The starting design is a 66-residue minibinder that lays two helices and their connecting loop against a mostly helical face of its target, a sensory transduction regulator from Actinomycetes (possibly just one domain of it). All structures and binding outcomes here come from prediction, not from measurement.

Target sequence: MSDPTSLPNFPPPADEHPLRGRVLDALTDLGLRPDIDADGDVSFTIGEPAQQLFIRCQDGDFPIMRVFGQWMVGDQVPDDHELRLQRCNDFSLQLNLVKVGLVATETGENLVVSGDHIVPVGVEVGPLFQVTVNIIMEVVRMWHTSFLPPEEQERLAREAGQVPPTDPAPPQDGYEPRHRPSDEI

Starting design: RMSAKEMVEILQILFGNQILSEEMVRFLKVLAAMYNDDDYVIEVEEEDDDDGSGRKRYRITLRKRQ

Modelled complex:
Amino acid sequence: MSDPTSLPNFPPPADEHPLRGRVLDALTDLGLRPDIDADGDVSFTIGEPAQQLFIRCQDGDFPIMRVFGQWMVGDQVPDDHELRLQRCNDFSLQLNLVKVGLVATETGENLVVSGDHIVPVGVEVGPLFQVTVNIIMEVVRMWHTSFLPPEEQERLAREAGQVPPTDPAPPQDGYEPRHRPSDEI
Amino acid sequence: RMSAKEMVEILQILFGNQILSEEMVRFLKVLAAMYNDDDYVIEVEEEDDDDGSGRKRYRITLRKRQ
């Protein structure tokens, strides 16, 4: 019995990415500007300030979409690797969908947060992507906030809940606000 | 910025049917409270303890202010 895999017809690995194609299409439909990086991941930016995120796609009977990014650890977080790692572990064990960890860098370490999905053919990627990005961004915020003193955390929560956010200026009615150098005062 | 309605859905996904430590519930409550607005409050309520394990499940709901 001859083995069909012995034939010299081997498809190029970089050109056959059905899940990645679905992801690129979905992000483009959402108005994002996705690109493919050197690792073969989909890269894009989102939010304000702009945050670079990545999507790693694994094809197969159970296709996997992994949305992830890295963040510098904020100055307010104690410089205590064991504490940071314990907090990552607590988040990963107690939150659905996400993995939270640390990765070493040349100057210290970064926070990594990822959200993974099995995305069978026929499942709409766009809605899953949008929910996952929102989850990741809120997890990053919660991780950083979790290191503040408990009284400061409670104060922030009370202040945010007591007063509605100030809305932006009323809709533009054809005028541009004058820029004043009031910051110099 | 997400509305309270949108944030409730995120929190329900992120924390749903999980058994949380007291510390993690505090983080959840802080995050939830940051998204309360004039129209809605995000509530975090302890569910009845099914087995007495010392860890608890929580329900996250949206309540319209009156």

The binder's first helix sets Ile10, Leu14 and Phe15 against a hydrophobic patch formed by the target's Leu95, Val98, Ile135, Val139 and Met142. The loop hydrogen-bonds to target Gln94 and Asn96, and the second helix runs from target Phe91 toward Ala160. Each mutant is compared with the parent sequence, the best design up to that point. Changed residues always belong to the binder, and their contact partners to the target.

The first mutant combines Ile10 to Val, in the first helix, with Val30 to Asp, in the second. Ile10 rests against Asn134 and Ile135, and Val30 against Gln153. Computed binding goes down sharply. Val10 keeps only Ile135, Asp30 meets Ala157, and binder Glu23 loses its salt bridge to target Arg87. Either the shorter side chain or the new charge beside a nonpolar residue could be responsible.

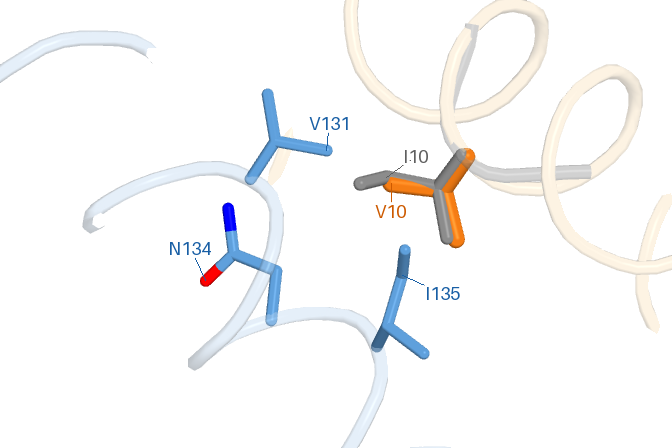
Ile10 to Val near target Val131, Asn134 and Ile135, with the old binder overlaid on the new pose, the old side chain gray, the new one orange and target residues blue. Each close-up shows one of several predicted models, with close polar atoms joined by dashes; the text follows the consensus of the predictions, so the two can differ.

Next come Leu20 to Gly and Tyr35 to Phe. Leu20, in the loop, lies against Gln94, while Tyr35, in the second helix, hydrogen-bonds to Glu138 and Arg141. The drop in computed binding is large, and the mutant cannot be placed reliably on the target. Phenylalanine lacks the hydroxyl for those bonds and glycine may loosen the loop, but the two effects cannot be separated.

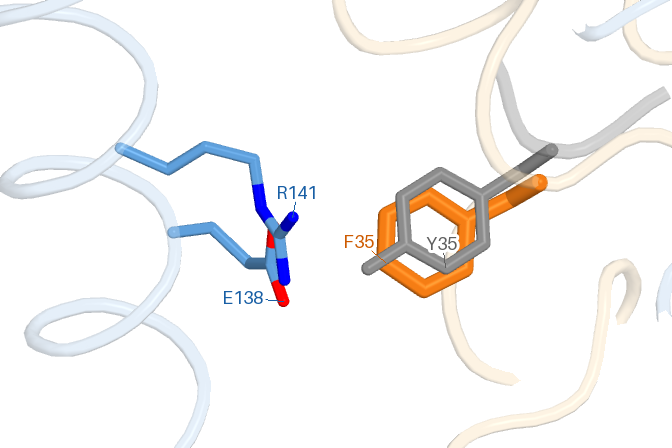
Tyr35 to Phe, with target Glu138 and Arg141.

Met24 to Ile and Arg26 to Lys both alter the second helix, where Met24 touches Asp90, Phe91 and Gln94 and Arg26 only grazes Gln153. Computed binding goes down. Ile24 no longer reaches Asp90, and Lys26 finds no lasting partner. A branched residue may fit less well than flexible methionine, though the lysine could contribute.

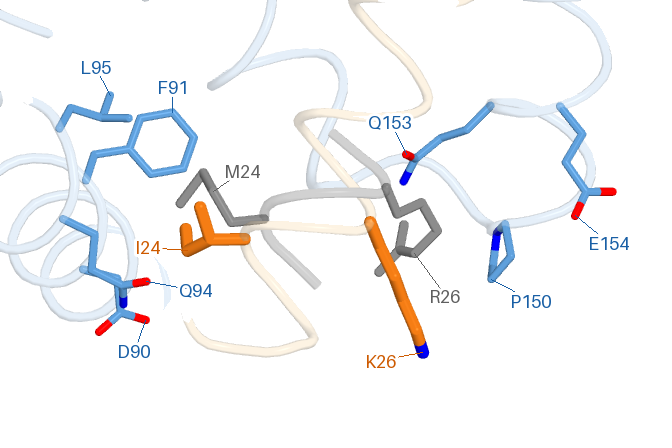
Met24 to Ile and Arg26 to Lys, with target residues including Asp90, Phe91, Gln94 and Gln153.

Phe27 to Glu replaces a ring in the second helix that contacts Arg87, Phe91, Met142 and Ser146. Computed binding stays about level. Glu27 still touches Met142 and Ser146, and it hydrogen-bonds to Thr145 and the Ser146 backbone. These bonds probably offset the lost aromatic packing.

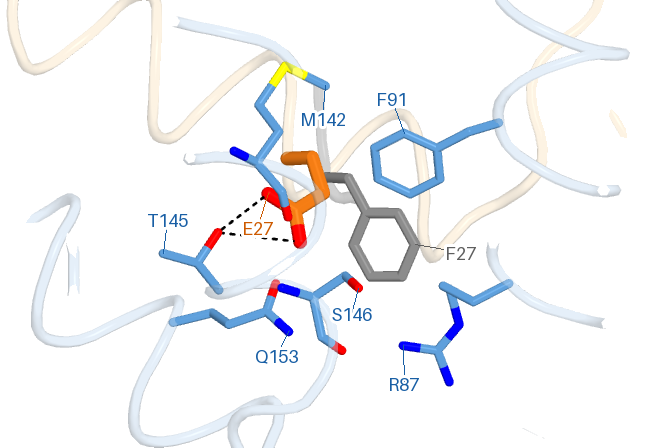
Phe27 to Glu among target Arg87, Phe91, Met142, Thr145 and Ser146.

In the loop, Gln18 to Leu changes a residue that touches Gln94 and hydrogen-bonds to Asn96. This time computed binding goes down. Leu18 lies against Leu95 and Asn96, but its side chain cannot form a hydrogen bond, and the nonpolar contact apparently does not make up the loss.

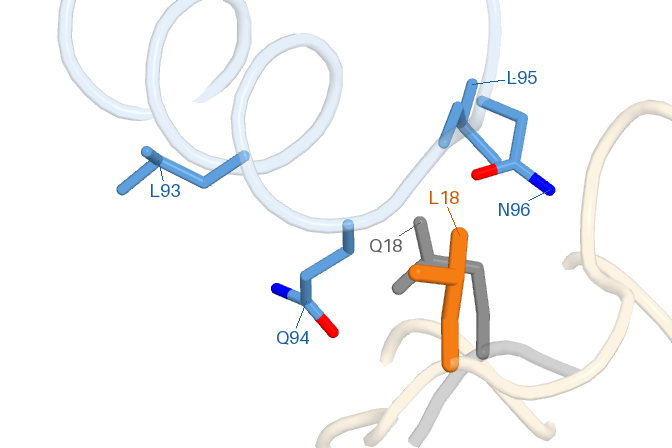
Gln18 to Leu beside target Gln94, Leu95 and Asn96.

Leu20 to Trp and Ser21 to Arg alter neighboring loop residues that both meet Gln94, the leucine by packing and the serine through backbone and side-chain hydrogen bonds. Computed binding falls steeply, and no dependable bound arrangement emerges. Two bulky side chains may crowd the approach to Gln94, although either might do so alone.

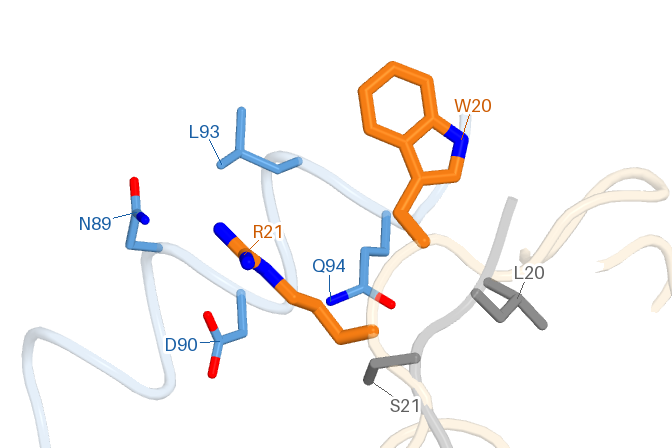
Leu20 to Trp and Ser21 to Arg, overlaid on the parent's pose near target Asp90, Leu93 and Gln94.

Another mutant pairs Met2 to Ala with Asn36 to Arg. Near the N-terminus, Met2 covers Asn134 and Glu138, while Asn36, just past the second helix, brushes Ala160 and Gly161. Computed binding goes down. Arg36 settles against Gly161, but Ala2 makes no consistent contact and the salt bridge from binder Glu23 disappears. Losing the methionine's reach is a plausible cause, not tested on its own.

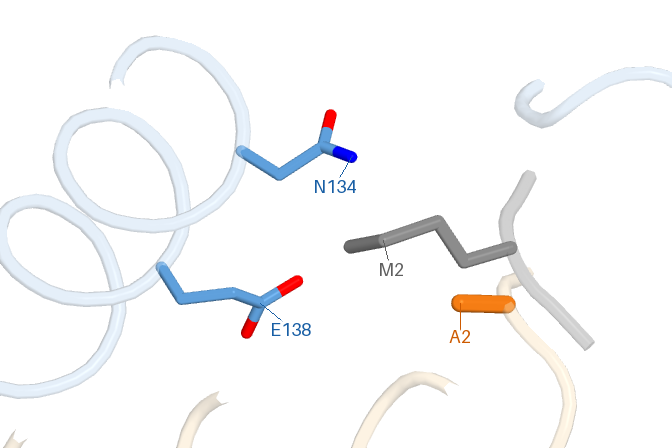
Met2 to Ala, with target Asn134 and Glu138.

Arg1 to Thr changes the first residue, which has no stable contact with the target. There is little movement in computed binding. Thr1 is equally unengaged, suggesting that the positive charge adds little here.

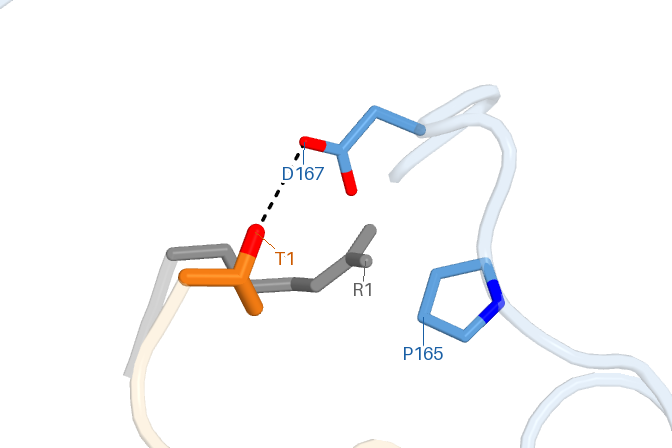
Arg1 to Thr, with target Pro165 and Asp167.

Phe15 to Leu shrinks a first-helix side chain that sits against Leu95 and Met142. Computed binding goes down. Leu15 leaves both partners and only skims Asn96, while binder Leu14 loses Val98 and binder Gly16 loses its backbone hydrogen bond to Asn96. The ring probably fills space that leucine cannot, steadying its neighbors as well.

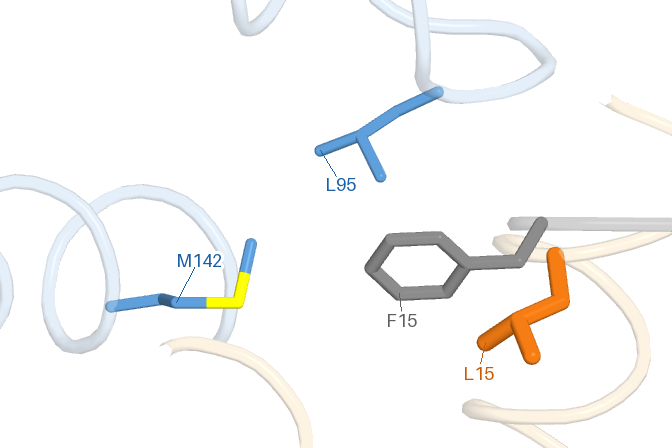
Phe15 to Leu, with target Leu95 and Met142.

Near the C-terminus, Arg65 to Thr replaces a residue in glancing contact with Gly161. Computed binding is essentially unchanged. Thr65 has no regular partner, so the original contact seems dispensable.

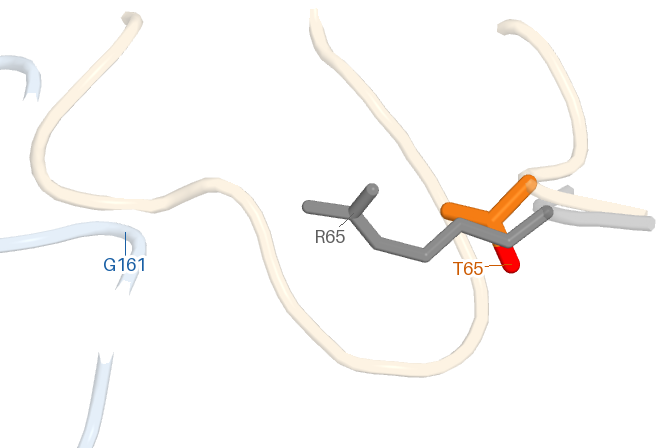
Arg65 to Thr, with target Gly161.

Arg1 to Trp puts a large aromatic group at the unengaged first position. Computed binding holds roughly steady. Trp1 merely brushes Arg141, and together with the threonine result this suggests a position that tolerates very different side chains.

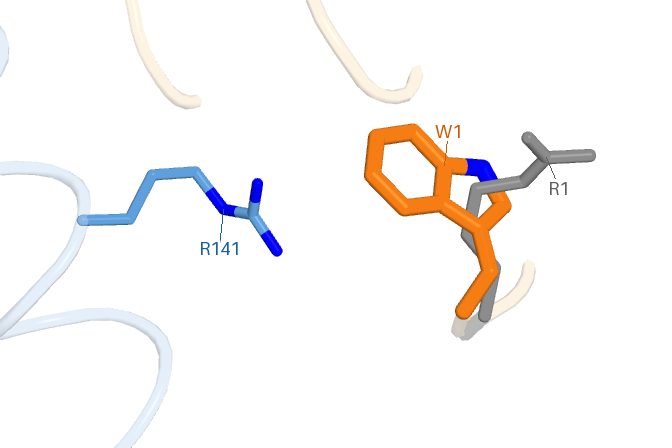
Arg1 to Trp near target Arg141, with the old binder overlaid on the new pose.

Leu31 to Thr changes a second-helix residue that leans on Met142. Computed binding goes up, and this mutant becomes the parent sequence. Thr31 keeps the Met142 contact, adds Glu138 and hydrogen-bonds to Arg141. Threonine likely suits this border between nonpolar and charged surface because it offers both a methyl group and a hydroxyl.

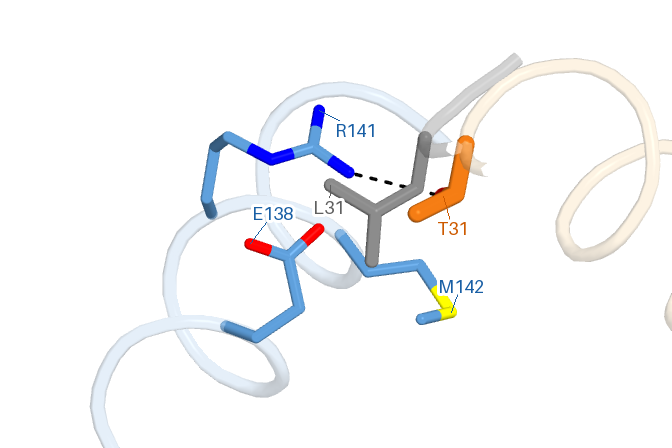
Leu31 to Thr beside target Glu138, Arg141 and Met142.

With Thr31 in place, Leu20 to Gly is combined with Met34 to Glu. Leu20 now only grazes Gln94, and Met34, late in the second helix, covers Ala157 and Ala160. Computed binding goes down. The binder shifts, Gly20 makes a backbone hydrogen bond to Gln94, and Glu34 scarcely reaches Ala160. A carboxylate is probably a poor match for two alanines, but the glycine, present in an earlier losing pair, may share the blame.

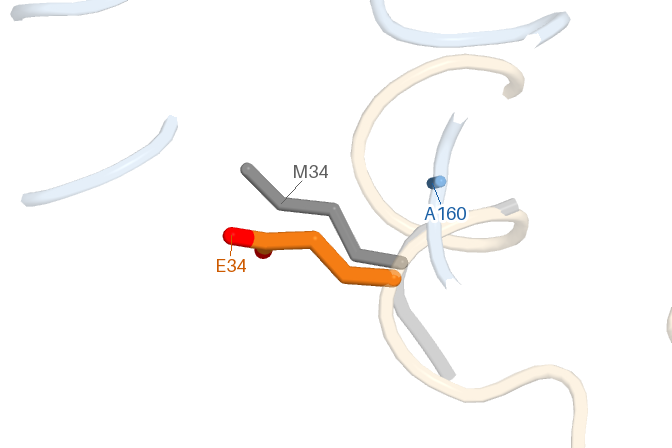
Met34 to Glu near target Ala160, with the old binder overlaid on the new pose.

Leu14 to Trp comes with Ile19 to Thr. Leu14, in the first helix, nestles among Leu95, Val98, Ile135 and Val139 and forms a backbone hydrogen bond with Asn96, whereas Ile19, in the loop, lightly touches Gln94. Computed binding goes down by a wide margin. Trp14 keeps the backbone bond but trades Val98 for Glu138 and Met142, and Thr19 loses touch with the target. Binder Met7, Ile13 and Gly16 also lose contacts, suggesting that the large ring displaces its neighbors, though the threonine's share is unknown.

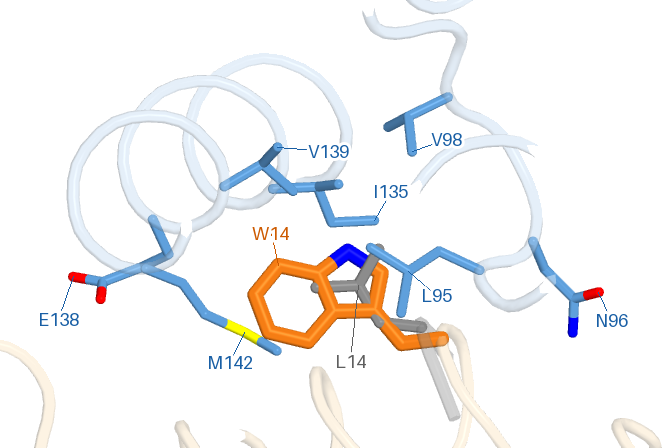
Leu14 to Trp among target Leu95, Asn96, Val98, Ile135, Glu138, Val139 and Met142.

Ser21 to Asp and Phe27 to Gln change the loop serine that bonds to Gln94 and the second-helix ring that touches Arg87, Phe91, Met142 and Ser146. Computed binding goes up, and both changes enter the parent sequence. Asp21 preserves the bonds to Gln94 despite lying near the like-charged Asp90, while Gln27 touches Ser146 and hydrogen-bonds to Gln153. As with Glu27, polar bonding appears able to replace the ring, but neither change can be credited alone.

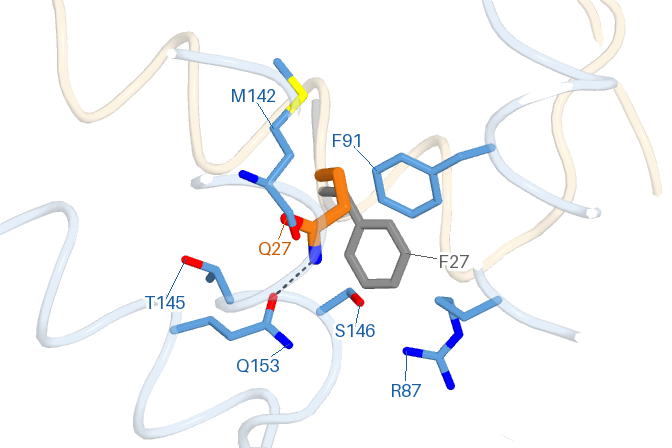
Phe27 to Gln, with target residues including Phe91, Met142, Ser146 and Gln153.

The best design overall carries Ser21 to Asp, Phe27 to Gln and Leu31 to Thr. Its computed binding is far above that of the start, and its interface is predicted with confidence.

Final sequence: RMSAKEMVEILQILFGNQILDEEMVRQLKVTAAMYNDDDYVIEVEEEDDDDGSGRKRYRITLRKRQ

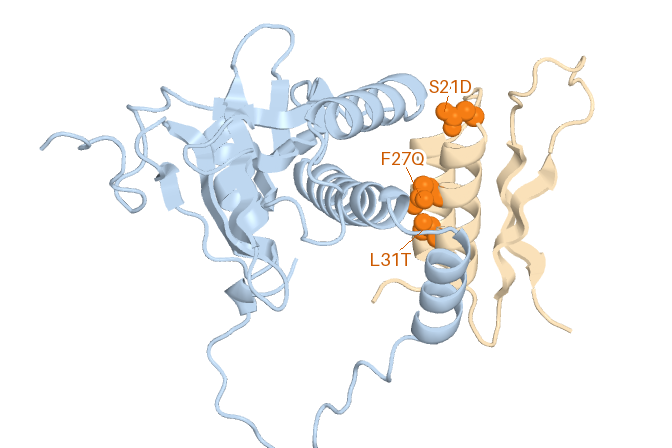
The final complex, with the target pale blue, the binder pale orange and the side chains that differ from the start shown as orange spheres.

For this target, the predictions favor a closely fitted hydrophobic anchor bordered by hydrogen bonds. Binder Phe15 and Leu14 cover the target patch around Leu95, and binder Gln18 and a small polar residue at position 21 engage target Asn96 and Gln94. Along the second helix, threonine is favored at position 31, facing target Arg141, and position 27 accepts glutamine or glutamate. Binder positions 1 and 65 appear tolerant.

The clearest changes to avoid are a smaller side chain at binder position 15 and a nonpolar one at 18. Evidence from paired changes, which is less certain, favors keeping binder Met2, Ile10, Leu20, Met24 and Tyr35, and avoiding extra bulk at 14, 20 and 21 or negative charge at 30 and 34.